A nanobody against a bacterial DUF2283 domain-containing protein

The surface this nanobody covers on its target, a bacterial DUF2283 domain-containing protein, is a set of strands and their adjoining loops. The strands display histidines, a tyrosine and charged side chains, while the loops add aspartates and a proline-glycine stretch. All structures and binding effects described here are model predictions, and experiments might show otherwise.

Target sequence: MRLSYHADTDSLYIHLVERPGTEAQEVAPGIVVDFDDSGKPVGIDIDHAQSVLDLTTLEAESLPLKVSTA

Starting nanobody: QVKLEESGGGLVQAGGSLRLSCAASERTSDIRTLAWFRQAPGAEREFVAVISWFDDWTYYADSVKGRFTISRDNAKVTVYLQMNNLKREDTAVYFCAVSSRHGLSYKEENYKYWGQGTQVTVSS

Here is the predicted structure of the unmutated complex.
Amino acid sequence: MRLSYHADTDSLYIHLVERPGTEAQEVAPGIVVDFDDSGKPVGIDIDHAQSVLDLTTLEAESLPLKVSTA
Amino acid sequence: QVKLEESGGGLVQAGGSLRLSCAASERTSDIRTLAWFRQAPGAEREFVAVISWFDDWTYYADSVKGRFTISRDNAKVTVYLQMNNLKREDTAVYFCAVSSRHGLSYKEENYKYWGQGTQVTVSS
């Protein structure tokens, strides 16, 4: 999962997966979900990100991350 | 309103290379993804490649992977398509398009502004 903030537009894009989408649905004002051909979500676009999100912190807990070791 | 102008098309021999350019009339918040499509005579318009305005996130049609490279110059508000190892099947009118969505898309209905196209003809 990858988060991309775009200061030019004050928007946050959340890459759920790196696949492109084919459909978009505004699920709330300024929040759009992108879906692939199968109807699976691939990304989330949040406009007015500084006014609706706290972008000064990011915390992630209990993610099932895989650690590669040699 | 964003106006798009393609250039760089022409006649080229198979195996050759060509670079297309598409300049936008101005930078607006409506320019968030930039794409190339193409239309051969008698065919539907098909997706070629797309790039994010903000980073190096790109996506290519399978038919052009490894031969074509999409890029951009933010200062010039210009998207490019470097086409290498051209084949007769690449003969088409090439269109640039832009979308106000940040997510990449290969569906033409997601693109709001379109250029008028530039012809690429690949000969033997």

Residues are numbered sequentially along each chain, without an antibody numbering scheme. At the start, the binder's CDR1 loop lies by target D8 and T9, and CDR2 reaches target R2, H6, Y13, H15 and P20. CDR3 runs from the target's strands to G21, T22 and D37. Each candidate is compared with the parent sequence, the best design up to that point, and every replacement is in the binder.

1. R32→T leaves the modelled interaction about as strong as before. The CDR1 arginine rests against target T9, whereas the shorter threonine finds no lasting partner. Binder H102 picks up contact with T9 but loses its hydrogen bond to target D45. The arginine appears dispensable here, though the parent sequence keeps it.

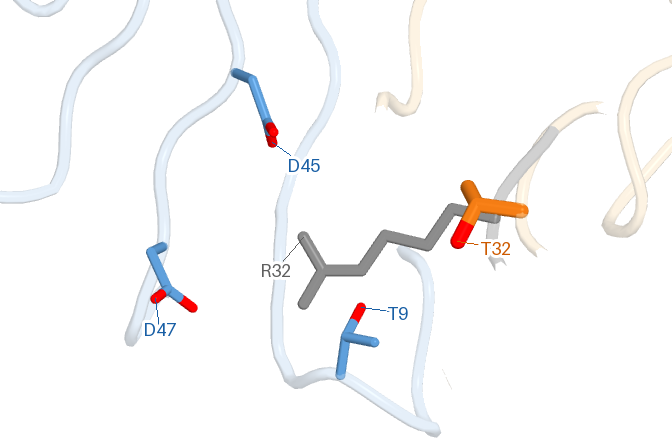
R32→T near target T9, D45 and D47, with the old side chain gray, the new one orange and target residues blue. Each close-up shows one of several predicted models, with close polar atoms joined by dashes; the description keeps to bonds found in a majority of the models.

2. R32→E + G103→P is a poorer predicted binder and is set aside. In the parent, R32 meets target T9, and G103 in CDR3 grazes target Y13 and D34. The candidate cannot be placed reliably, so its contacts are unknown. Glutamate could be repelled by nearby target aspartates, or proline could distort CDR3.

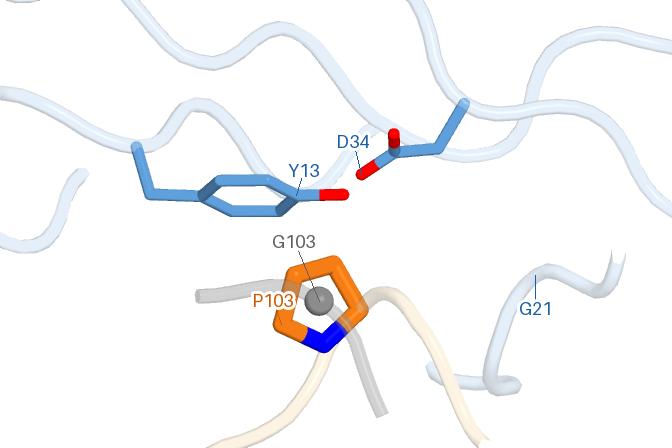
G103→P beside target Y13, G21 and D34.

3. F54→L + D55→L scores below the parent sequence in predicted binding. These CDR2 positions supply a ring against target H6 and a salt bridge to target R2. No dependable arrangement emerges with the leucines. Leucine cannot pair with a charge, making the loss of aspartate a plausible cause, although neither replacement is tested alone.

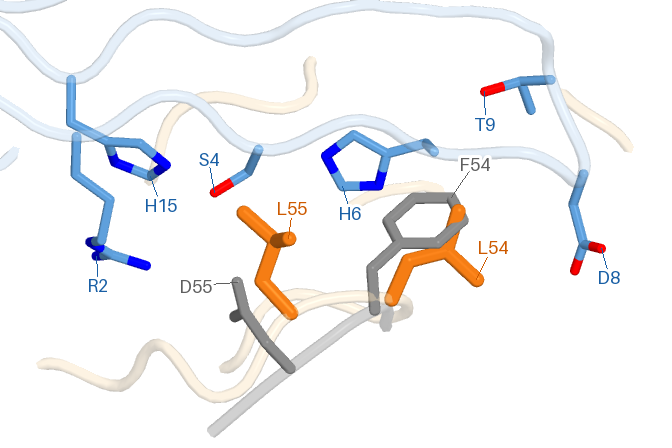
F54→L + D55→L among target R2, S4, H6, D8, T9 and H15.

4. With W57→S + H102→N, predicted binding is essentially unchanged, and the parent stays. CDR2 gives up the tryptophan's contact with target Y13 and H15 for a serine hydrogen bond to target R2. In CDR3, asparagine preserves the histidine's bonds to target S11 and D45 and its contact with Y13, but not those with target H6 and T9. Binder D55 gains bonds to target S4 and H15, while binder R27 loses its salt bridge to target D8. Gains and losses may cancel.

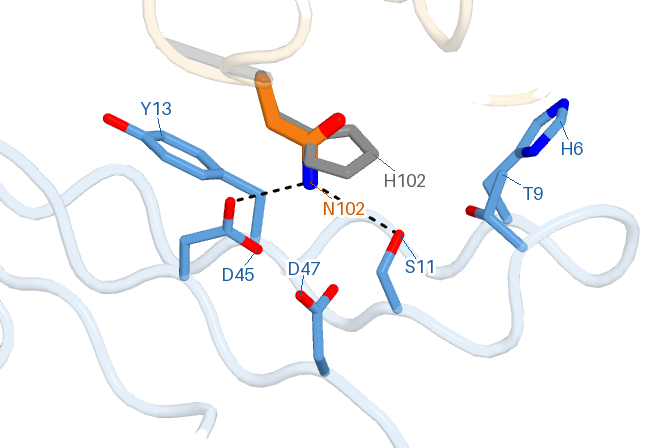
H102→N with target H6, T9, S11, Y13, D45 and D47.

5. D55→E + G103→A is a far better predicted binder and becomes the parent sequence. Glutamate keeps the salt bridge to target R2 and, being one methylene longer, also hydrogen-bonds to target S4, H6 and H15. Alanine settles against target G21 and D34, where glycine offered little. Binder R101 gains a bond to the backbone of target T22 and binder K107 pairs with target D37, although H102 loses its bonds to target T9 and S11. Longer reach and a snugger fit may both contribute.

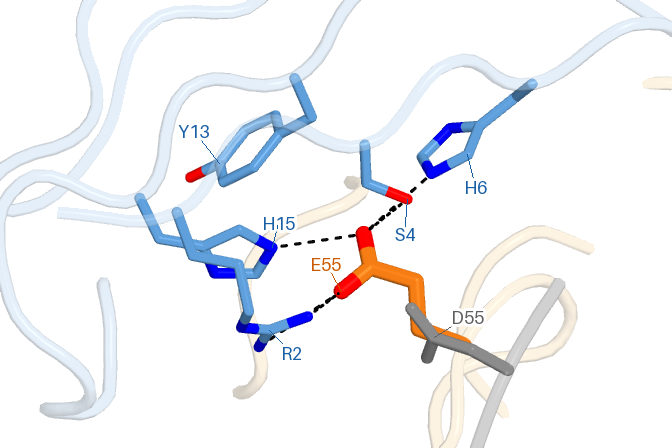
D55→E facing target R2, S4, H6, Y13 and H15.

6. L104→P makes the modelled interaction much weaker, and leucine stays. This CDR3 residue forms a backbone-to-backbone hydrogen bond with target G21. Proline has no amide hydrogen and restricts the chain's shape, either of which could disrupt that pairing. The explanation is an inference, since the candidate has no trustworthy modelled position.

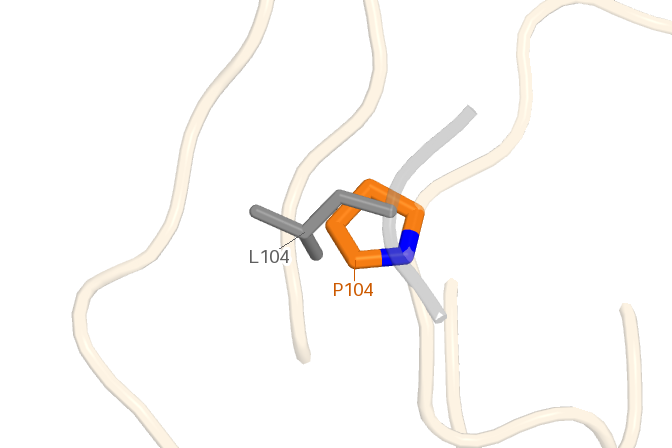
L104→P, with no target residue close enough to be drawn.

7. E55→W + S105→L scores far below the parent in predicted binding. E55 ties together target R2, S4, H6 and H15, while S105 in CDR3 only brushes target G21 and T22. The new complex is too uncertain to read. A bulky, neutral indole seems ill suited to the glutamate's polar site, but the leucine may share responsibility.

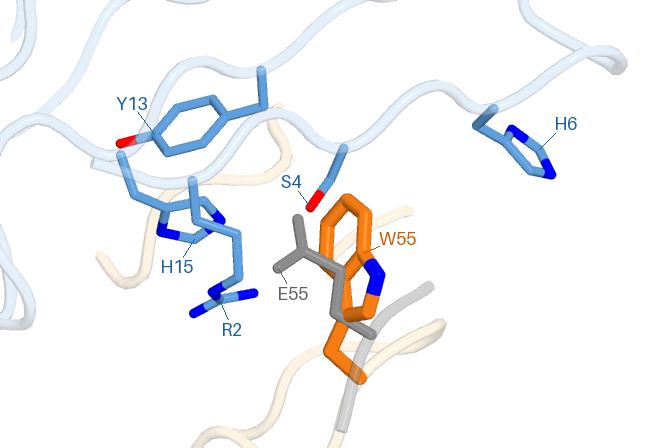
E55→W near target R2, S4, H6, Y13 and H15.

8. F54→D + D56→A comes out level with the parent as a predicted binder and is not adopted. Phenylalanine lies against target H6 and D8, whereas aspartate keeps to H6 and hydrogen-bonds to it. Neither residue at CDR2 position 56 holds a steady contact. Binder R32 gains a salt bridge to target D8 and a bond to target T9, so polar contacts may compensate for the missing ring.

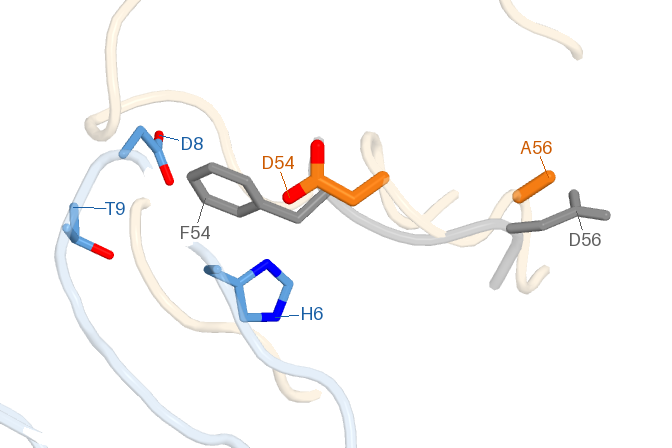
F54→D + D56→A by target H6, D8 and T9.

9. For R32→L + S105→G, the modelled interaction gets much weaker. In this parent R32 forms a salt bridge with target D45, and S105 skims target G21 and T22. The candidate's placement is unresolved. Leucine removes a charge and glycine may loosen CDR3, but the effects cannot be separated, and both are discarded.

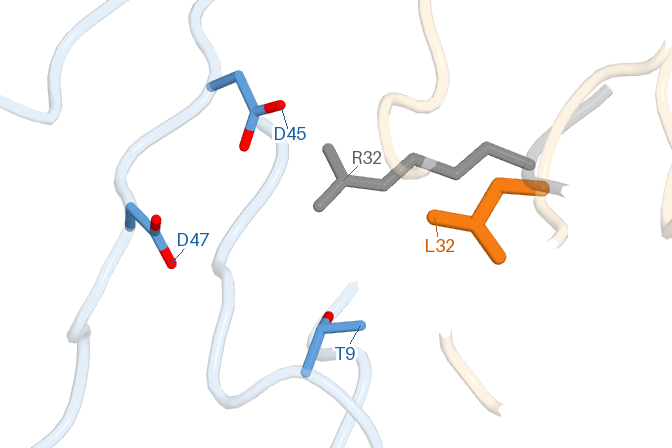
R32→L near target T9, D45 and D47.

10. R32→Y makes little difference to predicted binding, so the parent is retained. The salt bridge to target D45 disappears, and tyrosine only grazes target T9. Like the earlier threonine, this suggests that arginine is optional. The lost salt bridge alone is therefore an unlikely explanation for the preceding candidate.

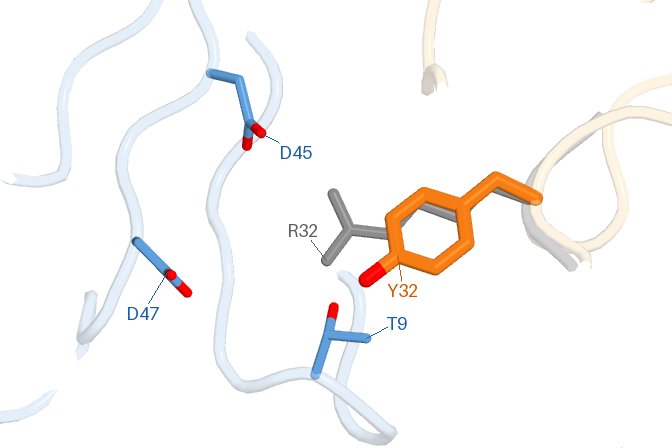
R32→Y alongside target T9, D45 and D47.

11. R101→G + A103→I is a poorer predicted binder and is dropped. Glycine forfeits the arginine's hydrogen bond to the backbone of target T22. Isoleucine extends the alanine's contacts with target G21 and D34 to T22, E23 and A24, but the binder shifts. CDR1 gains contacts, while E55 loses its bonds to target S4 and H6. The larger side chain may displace the binder, or the missing arginine may let it slide.

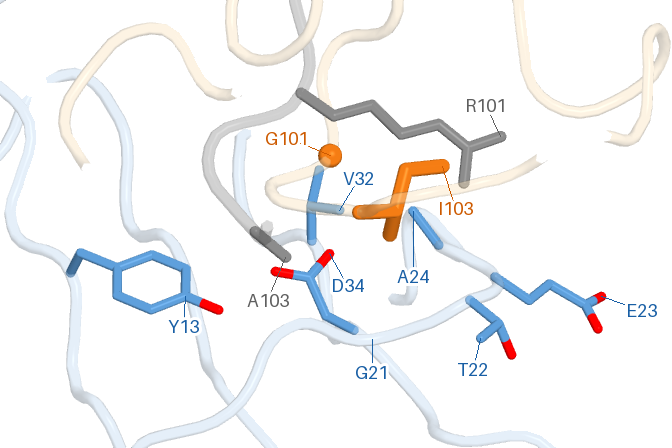
R101→G + A103→I with target Y13, G21, T22, E23, A24, V32 and D34.

12. With W57→E, the modelled interaction gets weaker, and tryptophan is kept. In the parent it covers target Y13 and H15 and hydrogen-bonds to target E18. Glutamate forms a salt bridge with target R2 but also brings its negative charge close to E18. That repulsion plausibly offsets the benefit of the new pair.

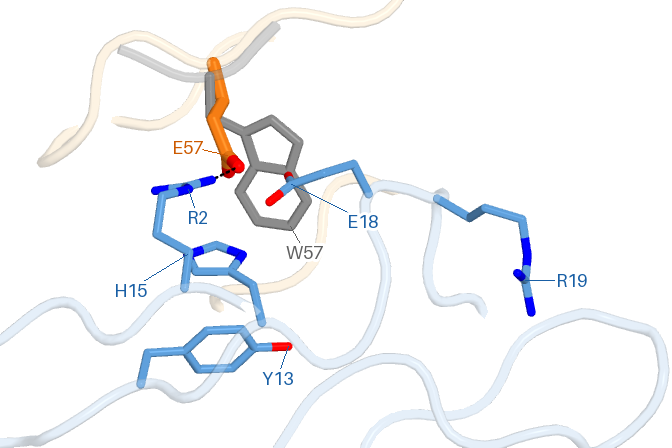
W57→E among target R2, Y13, H15, E18 and R19.

13. W57→N scores about even with the parent in predicted binding and does not replace it. Asparagine makes only glancing contact with target R2 and H15, and binder R101 loses its bond to target T22. Since a small neutral residue is tolerated, the glutamate's penalty probably reflects its charge more than the absent indole.

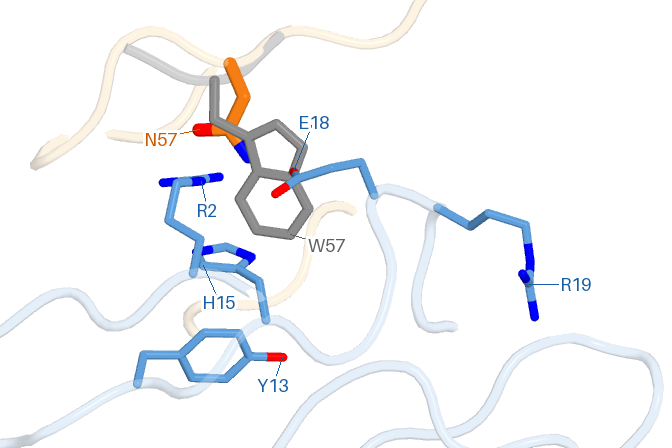
W57→N beside target R2, Y13, H15, E18 and R19.

14. R27→N + H102→G is a much poorer predicted binder. R27 in CDR1 is only marginally in touch with target D8, and asparagine makes no stable contact. H102 sits against target H6 and Y13, support that glycine cannot supply. Binder E55 also loses its salt bridge to target R2 and its bond to H6. Emptying position 102 is the likelier cause, though it is not isolated, and neither change is kept.

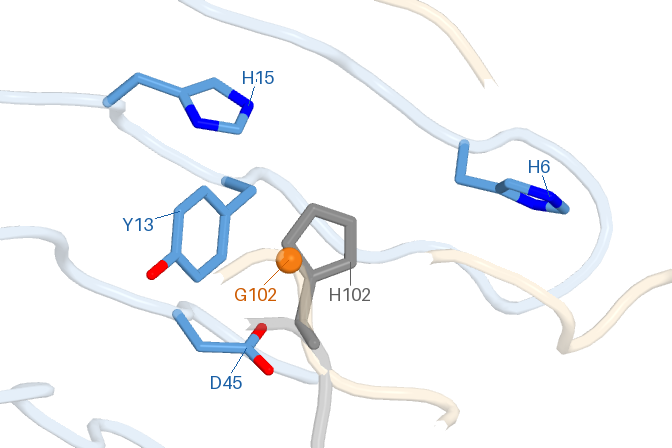
H102→G near target H6, Y13, H15 and D45.

15. Y106→V sharply weakens the modelled interaction, so tyrosine remains. This CDR3 residue lies across target P20, T22 and D37 and hydrogen-bonds to D37. Valine, short and without a hydroxyl, reaches only P20. Binder R101 also lets go of target T22, and A103 of target G21, suggesting that the tyrosine helps seat the surrounding loop.

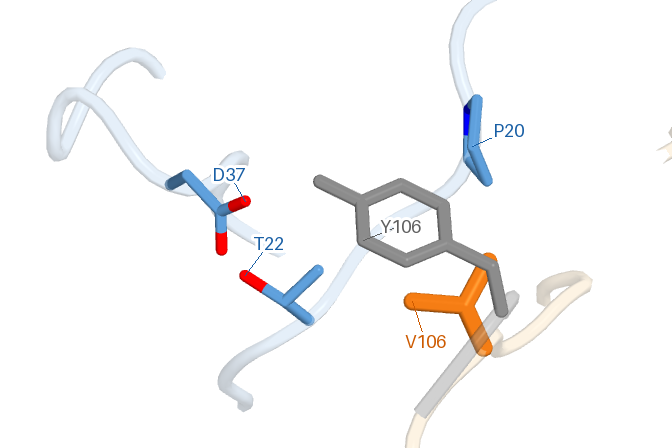
Y106→V against target P20, T22 and D37.

16. F54→Y + H102→N scores above the parent in predicted binding, and both replacements are carried forward. Tyrosine preserves the ring's contacts with target H6 and D8 and adds a hydrogen bond to D8. Asparagine still lies against target H6 and Y13 and now bonds to H6 and D45, although binder E55 loses its bond to target S4. Both changes add polar contacts while preserving fit, and either may account for the gain.

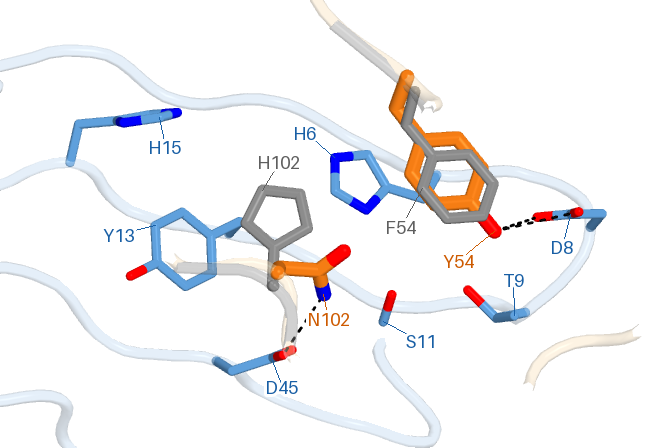
F54→Y + H102→N with target H6, D8, T9, S11, Y13, H15 and D45.

17. Y59→F + L104→S is a far poorer predicted binder and is rejected. Y59 in CDR2 leans on target P20, next to the backbone pairing of L104 with target G21. The candidate yields no credible placement. Phenylalanine keeps a ring and serine can in principle keep the backbone bond, so the parent's contacts do not explain the loss.

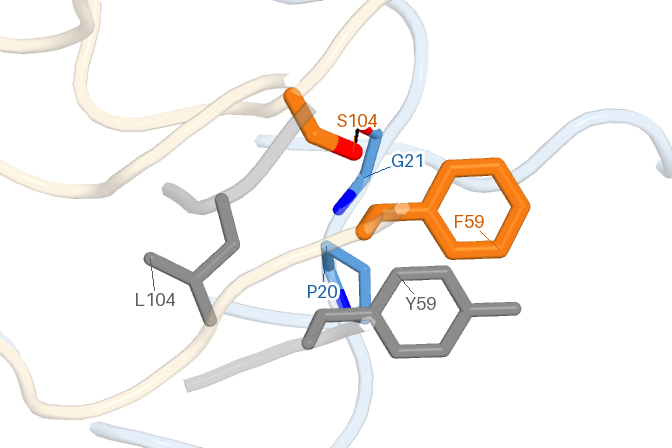
Y59→F + L104→S by target P20 and G21.

18. S100→T strengthens the modelled interaction and gives a new parent sequence. Neither residue at this CDR3 position has a lasting target contact. Elsewhere, binder Y54 gains contact with target T9 and E55 recovers its bond to target S4, while the R27 salt bridge and Y54 hydrogen bond to target D8 are lost. The effect is presumably indirect, perhaps because branched threonine steadies the loop.

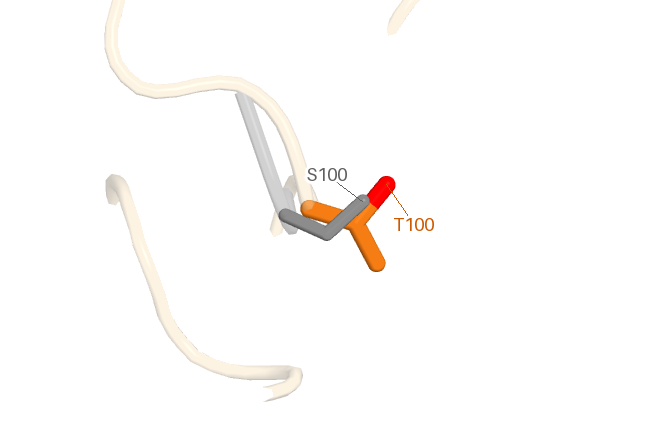
S100→T, with no target residue near enough to appear.

19. Y59→W + L104→R scores far below the parent in predicted binding. Tryptophan spreads from target P20 to E18 and R19. Arginine retains the backbone bond to target G21 and adds contacts with target Y13, H15, P20 and D34. However, binder W57 leaves target Y13, E55 fits less closely against target S4, and R101 loses a bond to the backbone of target E23. The larger residues may crowd their neighbours, though the contacts do not settle the cause.

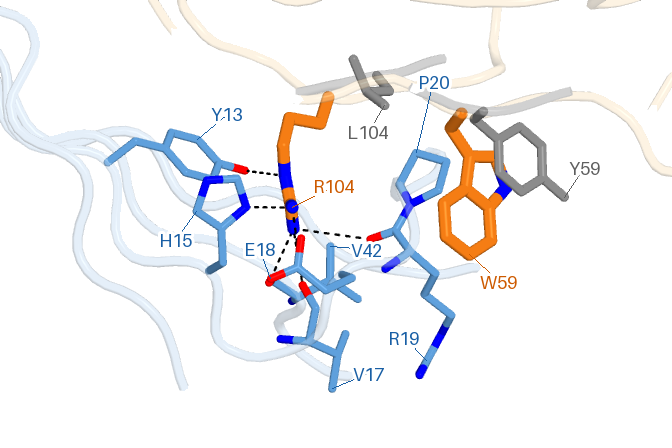
Y59→W + L104→R among target Y13, H15, V17, E18, R19, P20 and V42.

The best design is candidate 18, which carries F54→Y + D55→E + S100→T + H102→N + G103→A. It is a far better predicted binder than the starting nanobody, and its interface is modelled with moderate confidence.

Final nanobody: QVKLEESGGGLVQAGGSLRLSCAASERTSDIRTLAWFRQAPGAEREFVAVISWYEDWTYYADSVKGRFTISRDNAKVTVYLQMNNLKREDTAVYFCAVSTRNALSYKEENYKYWGQGTQVTVSS

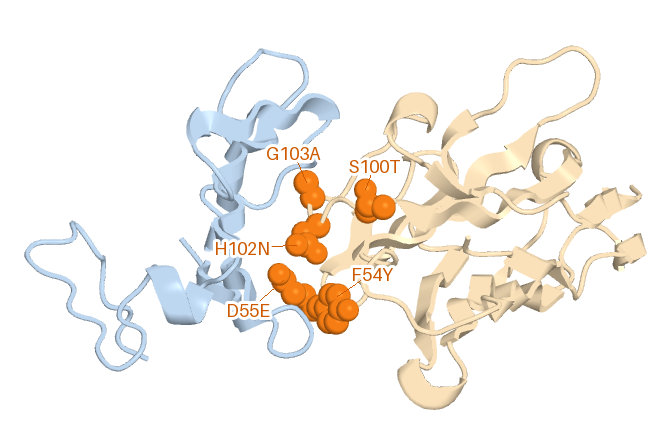
The final complex, with the target pale blue, the binder pale orange and side chains that differ from the start shown as orange spheres.

On the target's strands, the predictions favor polar side chains with suitable reach. Binder E55 joins target R2, S4, H6 and H15, while binder N102 fits against target H6 and Y13 and bonds to D45. Tyrosine suits binder position 54 beside target H6, D8 and T9, although an aspartate-bearing candidate is tolerated.

Around target P20 to T22, they favor a closely seated CDR3. Y106 supplies a ring and a hydrogen bond to target D37, A103 a small side chain, and L104 a backbone bond to target G21. Binder R101 and K107 complement target D34 and D37, and T100 seems to help indirectly. Binder positions 32 and 57 accept some neutral alternatives.

The predictions disfavor proline at binder position 104, a negative charge at 57 near target E18, and shrinking Y106 to valine. Hydrophobic residues at 55, glycine at 102, and changes to the Y59 and L104 pair also fare poorly, though only in combined replacements. Extra contacts from larger residues do not ensure stronger predicted binding when established contacts are lost along the way.